Engineer: The surface our minibinder covers on this PASTA domain-containing protein from Pseudomonadota spans several strands, their neighboring loops and a short stretch of helix.

The target sequence is: MSRFVALPFARRLASIVSIAAVAYAALGGTASADPLRTASDIAGASLVPLSVLPHSPENGSLDSFCTQYRAKTTTAAGREVAKRDWIVTSEAPLGRYTVVTFASGFSAGTSAICFARNGNIGVFDGTTLVALGYTARKAGWQLGTADRLENGALLIWGGDGPAPPVGELHEENGGLRLTRVAAESTYCEGRAVVPNVYGKPLDVARRILIAKGWQPLRPREKPDAMDGAATLAKHGVIEAEACSGTGMGYCALRYRSAAGVLGVTTVGGEPDEPSKNTVIDYQVACRKR

The starting binder is: MEVKYFLVDKKEEAKKVTKDEVEDALLNQDEKKDPYTGIVMRRENGHLRFKFLRKRKGKVIEF

How do they meet?

Analyst: Mostly through the binder's third and fourth strands. Its Phe50 and Phe52 lie around target Tyr250, while its arginines reach the target's acidic Asp227, Glu241 and Asp281. All the structures here are models, and the effects on binding are computed from them rather than measured.

Engineer: Each round is compared with the parent, the best design so far. What does H47R+F50P do?

Analyst: It is predicted to destabilize the complex. In the parent's fourth strand, His47 rests against target Asp147 and Trp157 and hydrogen-bonds to Asp281, while Phe50 meets target Ile113, Pro162 and Tyr250. The variant cannot be placed reliably. Proline removes both an aromatic ring and a backbone NH used in strand pairing, a plausible cost, but this round cannot separate the two mutations.

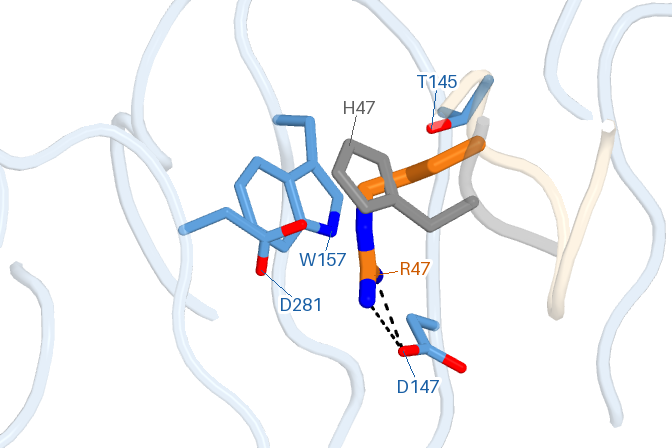
H47R beside target Asp147, Trp157 and Asp281, with the old side chain gray, the new one orange and target residues blue. These views use one predicted model apiece and draw its polar contacts as dashes; the text follows the consensus of the predictions, so the two can differ.

Engineer: And R49E+R54Y+R56P, along the same strand?

Analyst: Predicted binding is weaker. The parent's Arg49, Arg54 and Arg56 form salt bridges with target Asp281, Asp227 and Glu241, respectively, and each hydrogen-bonds to target backbone. The new contacts are uncertain, but removing those positive charges and adding a negative one probably suits this acidic surface poorly.

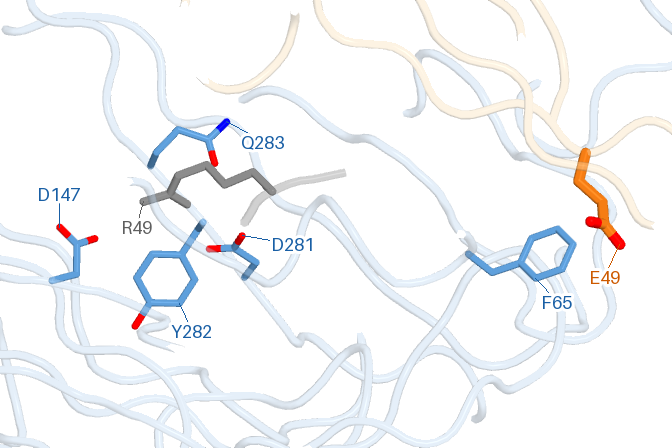
R49E overlaid on the parent's pose, near target Asp281, Tyr282 and Gln283.

Engineer: How does K32I+I39T+H47F fare?

Analyst: It is expected to hurt, and no dependable binding arrangement emerges. In the parent, loop residue Lys32 hydrogen-bonds to the backbone of target Ser64, and Ile39 in the third strand lies against target Ser244 and Tyr250. The mutations remove hydrogen-bonding groups at 32 and 47 and shrink the nonpolar side chain at 39, any of which could matter.

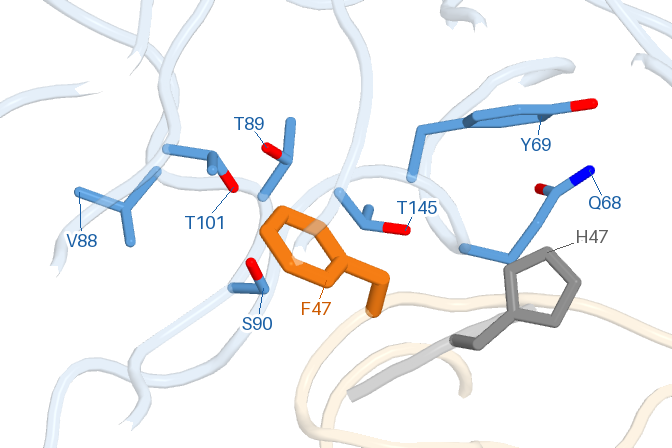
H47F superimposed on the parent's pose, with target Gln68, Tyr69 and Thr89.

Engineer: What about R54K alone?

Analyst: The prediction is weaker binding. Binder Arg54 pairs with target Asp227, touches Ala242 and hydrogen-bonds to the Cys243 backbone. Lysine keeps the charge but lacks arginine's broad, flat tip. Without a trustworthy structure for the variant, the cause stays open.

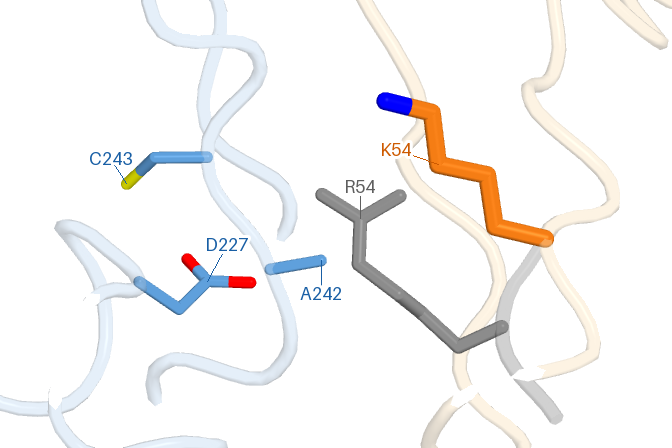
R54K laid onto the parent's pose, beside target Asp227, Ala242 and Cys243.

Engineer: What happens with H47F+K51I+L53F?

Analyst: These fourth-strand mutations are predicted to destabilize the complex. The parent's Lys51 only grazes target Gln283, and its Leu53 has no lasting target contact. The variant's placement is unresolved, though phenylalanine at 47 cannot keep the hydrogen bond to target Asp281, which may contribute.

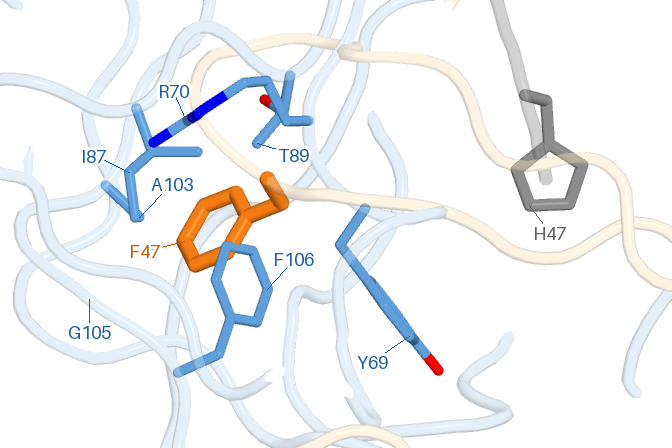
H47F in an overlay on the parent's pose, with target Tyr69, Arg70, Thr89 and Phe106.

Engineer: And H47L+F50L?

Analyst: This pair is expected to hurt too. Leucine offers no polar group at binder position 47, and at 50 it has less surface than phenylalanine to lay against target Ile113, Pro162 and Tyr250. Both explanations are inferences, since the variant has no well-defined pose.

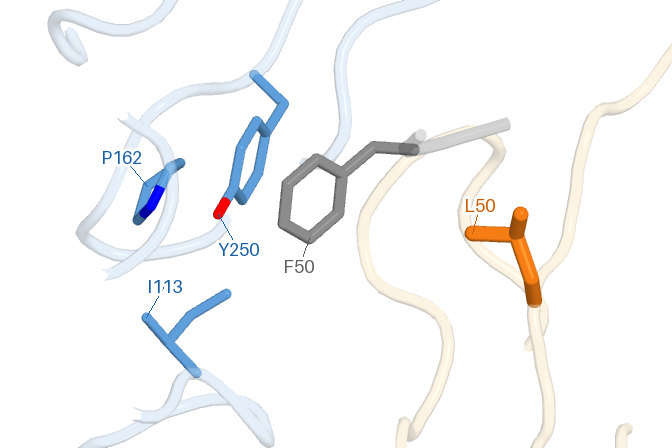
F50L mapped onto the parent's pose, among target Ile113, Pro162 and Tyr250.

Engineer: What does F52A do?

Analyst: Predicted binding weakens. Binder Phe52 nestles among target Ala242, Cys243, Ser244, Tyr250, Cys251 and Ala252. The variant's contacts cannot be assigned, but a methyl group would likely leave much of this largely nonpolar patch uncovered.

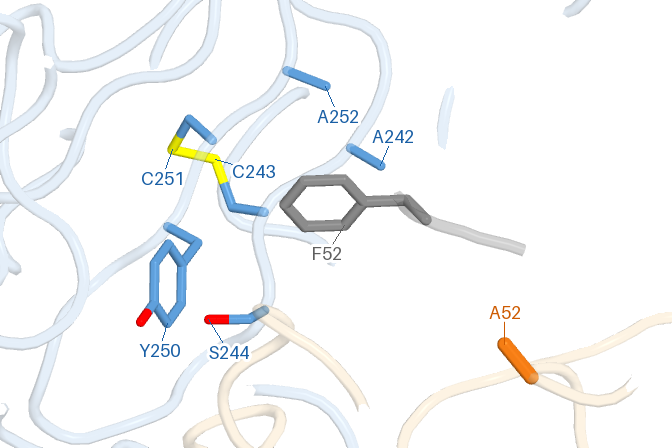
F52A overlaid on the parent's pose, with target Cys243, Tyr250, Cys251 and Ala252.

Engineer: How about D9N+R54K?

Analyst: Together they are predicted to stabilize the complex, and this becomes the parent. Binder Lys54 keeps the salt bridge to target Asp227 and the hydrogen bond to the Cys243 backbone, but leaves Ala242, which binder Phe63 now touches. Binder Arg56 moves its salt bridge from target Glu241 to Asp227 and loses contact with Glu221.

Since R54K alone was expected to hurt, D9N appears to help when Lys54 is present. The contacts don't explain why, because position 9, in the binder's first strand, has no consistent target partner before or after.

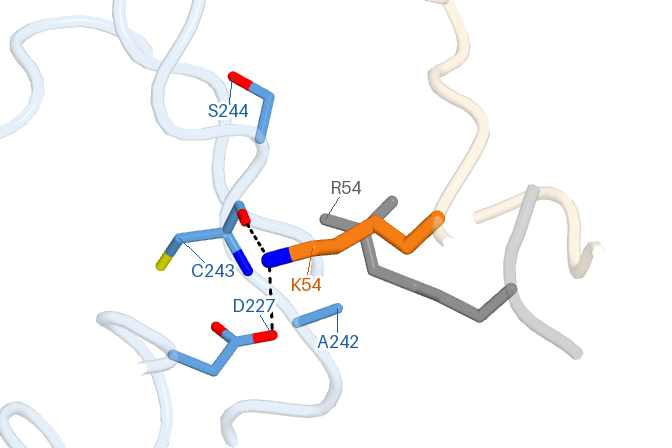
R54K with target Asp227, Ala242, Cys243 and Ser244.

Engineer: On that parent, what comes of E44H+F50D+K54N?

Analyst: Much weaker predicted binding, with no reliable pose. Binder Glu44, in the third strand, only brushes target Gln283 in the parent. Aspartate at 50 would bring a charge into a nonpolar patch, and asparagine at 54 cannot form the salt bridge with target Asp227. Either could be costly.

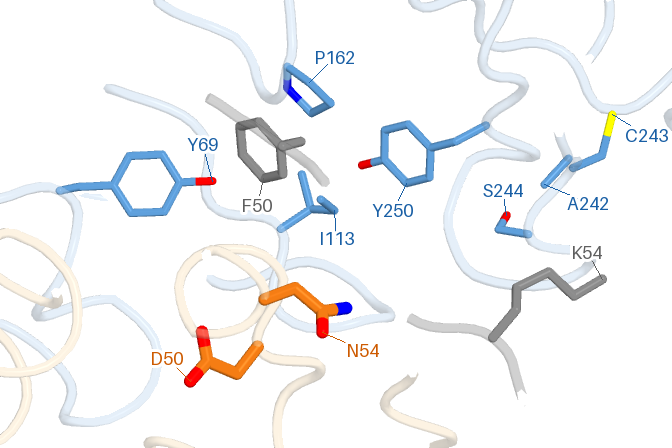
F50D+K54N superimposed on the parent's pose, with target Ile113, Pro162, Cys243 and Tyr250.

Engineer: And K32R+F50I?

Analyst: It is expected to hurt considerably. This parent's Lys32 hydrogen-bonds to the backbones of target Ser64 and Phe65 and leans on Gln68. Arginine retains the charge and isoleucine stays nonpolar, yet the variant finds no convincing fit. Position 50 may need a flat ring, although the change at 32 could also be responsible.

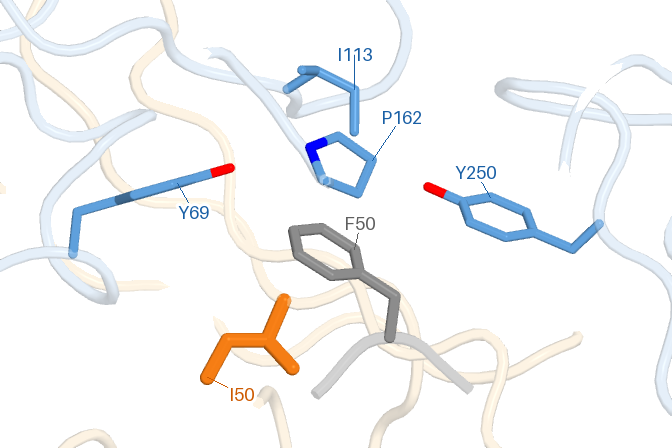
F50I laid onto the parent's pose, near target Tyr69, Ile113, Pro162 and Tyr250.

Engineer: What about N45Y?

Analyst: It is predicted to destabilize the complex greatly. Asn45 sits in the loop between the binder's third and fourth strands, just skimming target Ala146 and Asp147. Such faint contacts don't account for the result, and the variant's position is uncertain. Perhaps the turn depends on backbone angles that asparagine adopts more readily than tyrosine.

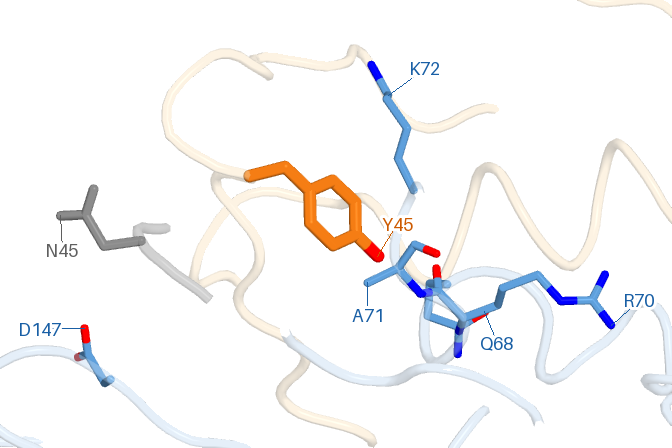
N45Y overlaid on the parent's pose, with target Gln68, Arg70, Ala71 and Asp147.

Engineer: What does H47R do by itself?

Analyst: Predicted binding is much stronger, making this the new parent. Like histidine, binder Arg47 lies against target Asp147 and Trp157, but it forms salt bridges with Asp147 and Asp281 where histidine had a hydrogen bond to Asp281. A long, positive side chain plausibly suits these acids. The binder also shifts, bringing its Lys4 against target Gln68 and its Phe6 against Phe65 and Gln68. This casts suspicion on F50P in the first round, though the parent was different then.

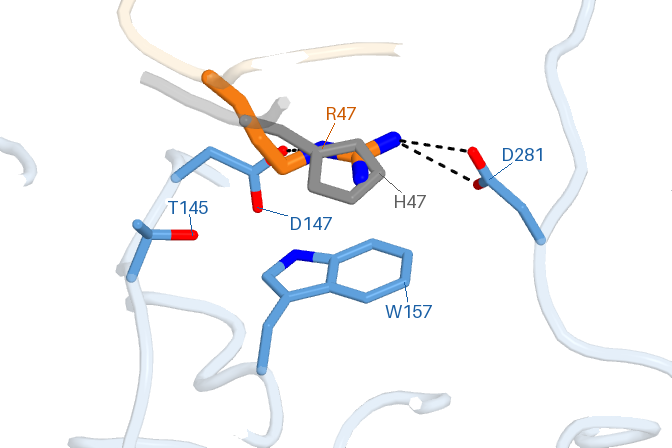
H47R among target Thr145, Asp147, Trp157 and Asp281.

Engineer: How does Y36L+T37A+R47H compare?

Analyst: The combination is expected to help, and all three mutations carry forward. Binder loop residue 36 makes only glancing contact as either tyrosine or leucine. In the third strand, Ala37 gives up threonine's side-chain hydrogen bonds to target Gly245 and Thr246 and its contact with Ser244, but still touches Thr246 and hydrogen-bonds to it through its own backbone. Binder His47 stays against target Asp147 and Trp157 without the salt bridges.

Elsewhere, binder Val8 replaces Glu12 against target Gly247, binder Phe50 reaches target Gly161, and binder Lys51 hydrogen-bonds to target Gln283, while binder Pro35 leaves target Thr246. The adjusted fit may outweigh the lost polar contacts, but no single mutation can be credited, and nothing here shows that histidine beats arginine.

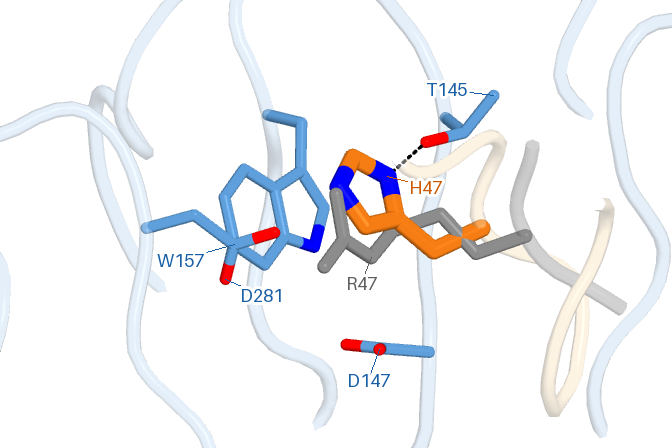
R47H beside target Asp147, Trp157 and Asp281.

Engineer: And F52W?

Analyst: That is predicted to destabilize the complex. Binder Trp52 keeps target Ser244, Tyr250, Cys251 and Ala252 and reaches Thr265, but loses Ala242 and Cys243. Binder Val8 and Lys32 also part from target Gly247 and Met226, respectively. With alanine disfavored as well, the patch seems best sized for phenylalanine.

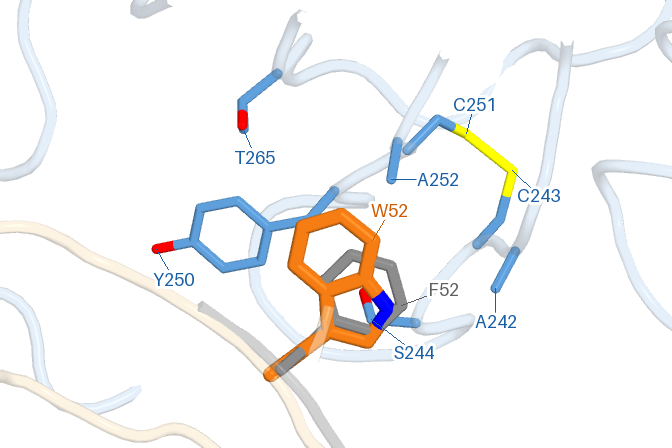
F52W with target Ala242, Cys243, Tyr250 and Thr265.

Engineer: What is the effect of I39D+R43Q+G46Q?

Analyst: Predicted binding is far weaker. The pose shifts, and binder Asp39 trades isoleucine's contact with target Tyr250 for hydrogen bonds to Gly245 and Thr246. The parent's Arg43, in the third strand, hydrogen-bonds to the backbones of target Gln68, Tyr69 and Thr89 and touches Ala71, whereas the shorter glutamine reaches only Gln68 and Tyr69. Binder Gln46 loses glycine's light contact around target Thr89. The new hydrogen bonds apparently fail to repay what is lost, though each mutation's share is unknown.

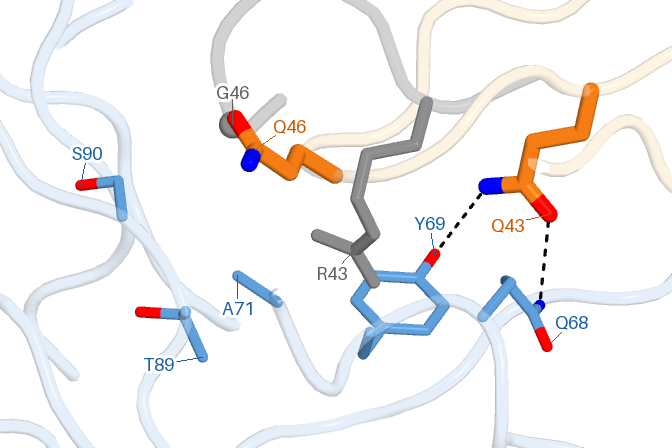
R43Q+G46Q with the parent laid onto the new pose, near target Gln68, Tyr69, Ala71 and Thr89.

Engineer: How about L48F+F52W?

Analyst: It is expected to hurt. In the binder's fourth strand, Phe48 meets target Gln68 and Tyr69 just as leucine does. Binder Trp52 again reaches target Thr265, now losing Cys251 and Ala252 along with Ala242 and Cys243. Despite gains that include a salt bridge from binder Arg49 to target Asp147, the added ring at 48 does not rescue F52W.

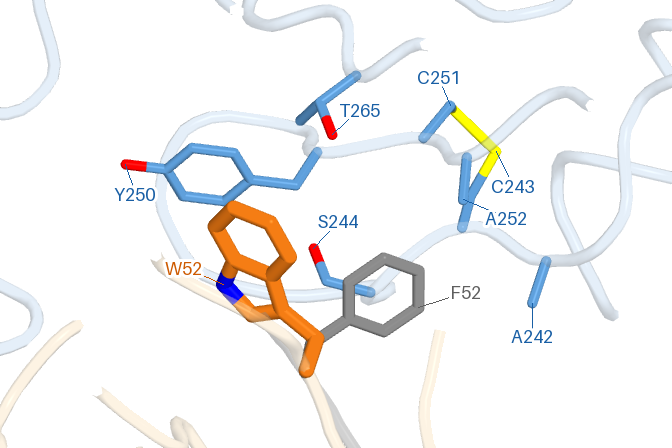
F52W near target Cys243, Tyr250, Cys251, Ala252 and Thr265.

Engineer: Which design is best overall?

Analyst: The one carrying D9N+Y36L+T37A+R54K, with much stronger predicted binding than the start and a confidently modelled interface.

Its sequence is: MEVKYFLVNKKEEAKKVTKDEVEDALLNQDEKKDPLAGIVMRRENGHLRFKFLKKRKGKVIEF

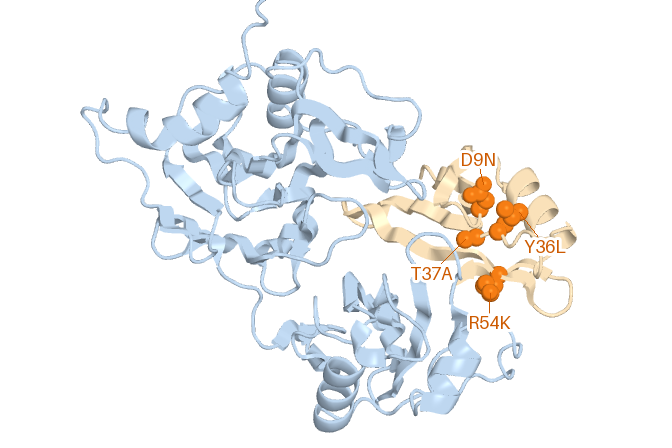
The whole final complex, with the target pale blue, the binder pale orange and side chains that differ from the start as orange spheres.

Engineer: So what does this target want from a binder?

Analyst: The predictions favor a nonpolar center flanked by positive charges. On the binder, that means phenylalanine at 52 and probably at 50, with Ile39 alongside, all against target Tyr250. Only 52 among these is varied alone. Around them, binder Arg49 pairs with target Asp281, binder Lys54 and Arg56 pair with target Asp227, and binder Arg43 reaches target backbone.

Position 47 suits histidine or arginine, with arginine favored in the only direct comparison. Lys54 is favored in company with Asn9, and Leu36 and Ala37 are supported only as part of a combination. The predictions argue against shrinking or enlarging Phe52 and against tyrosine at 45. Less directly, they discourage proline in the fourth strand, nonpolar residues at 47, acids in the nonpolar center, and stripping away the charges that face the target's acids.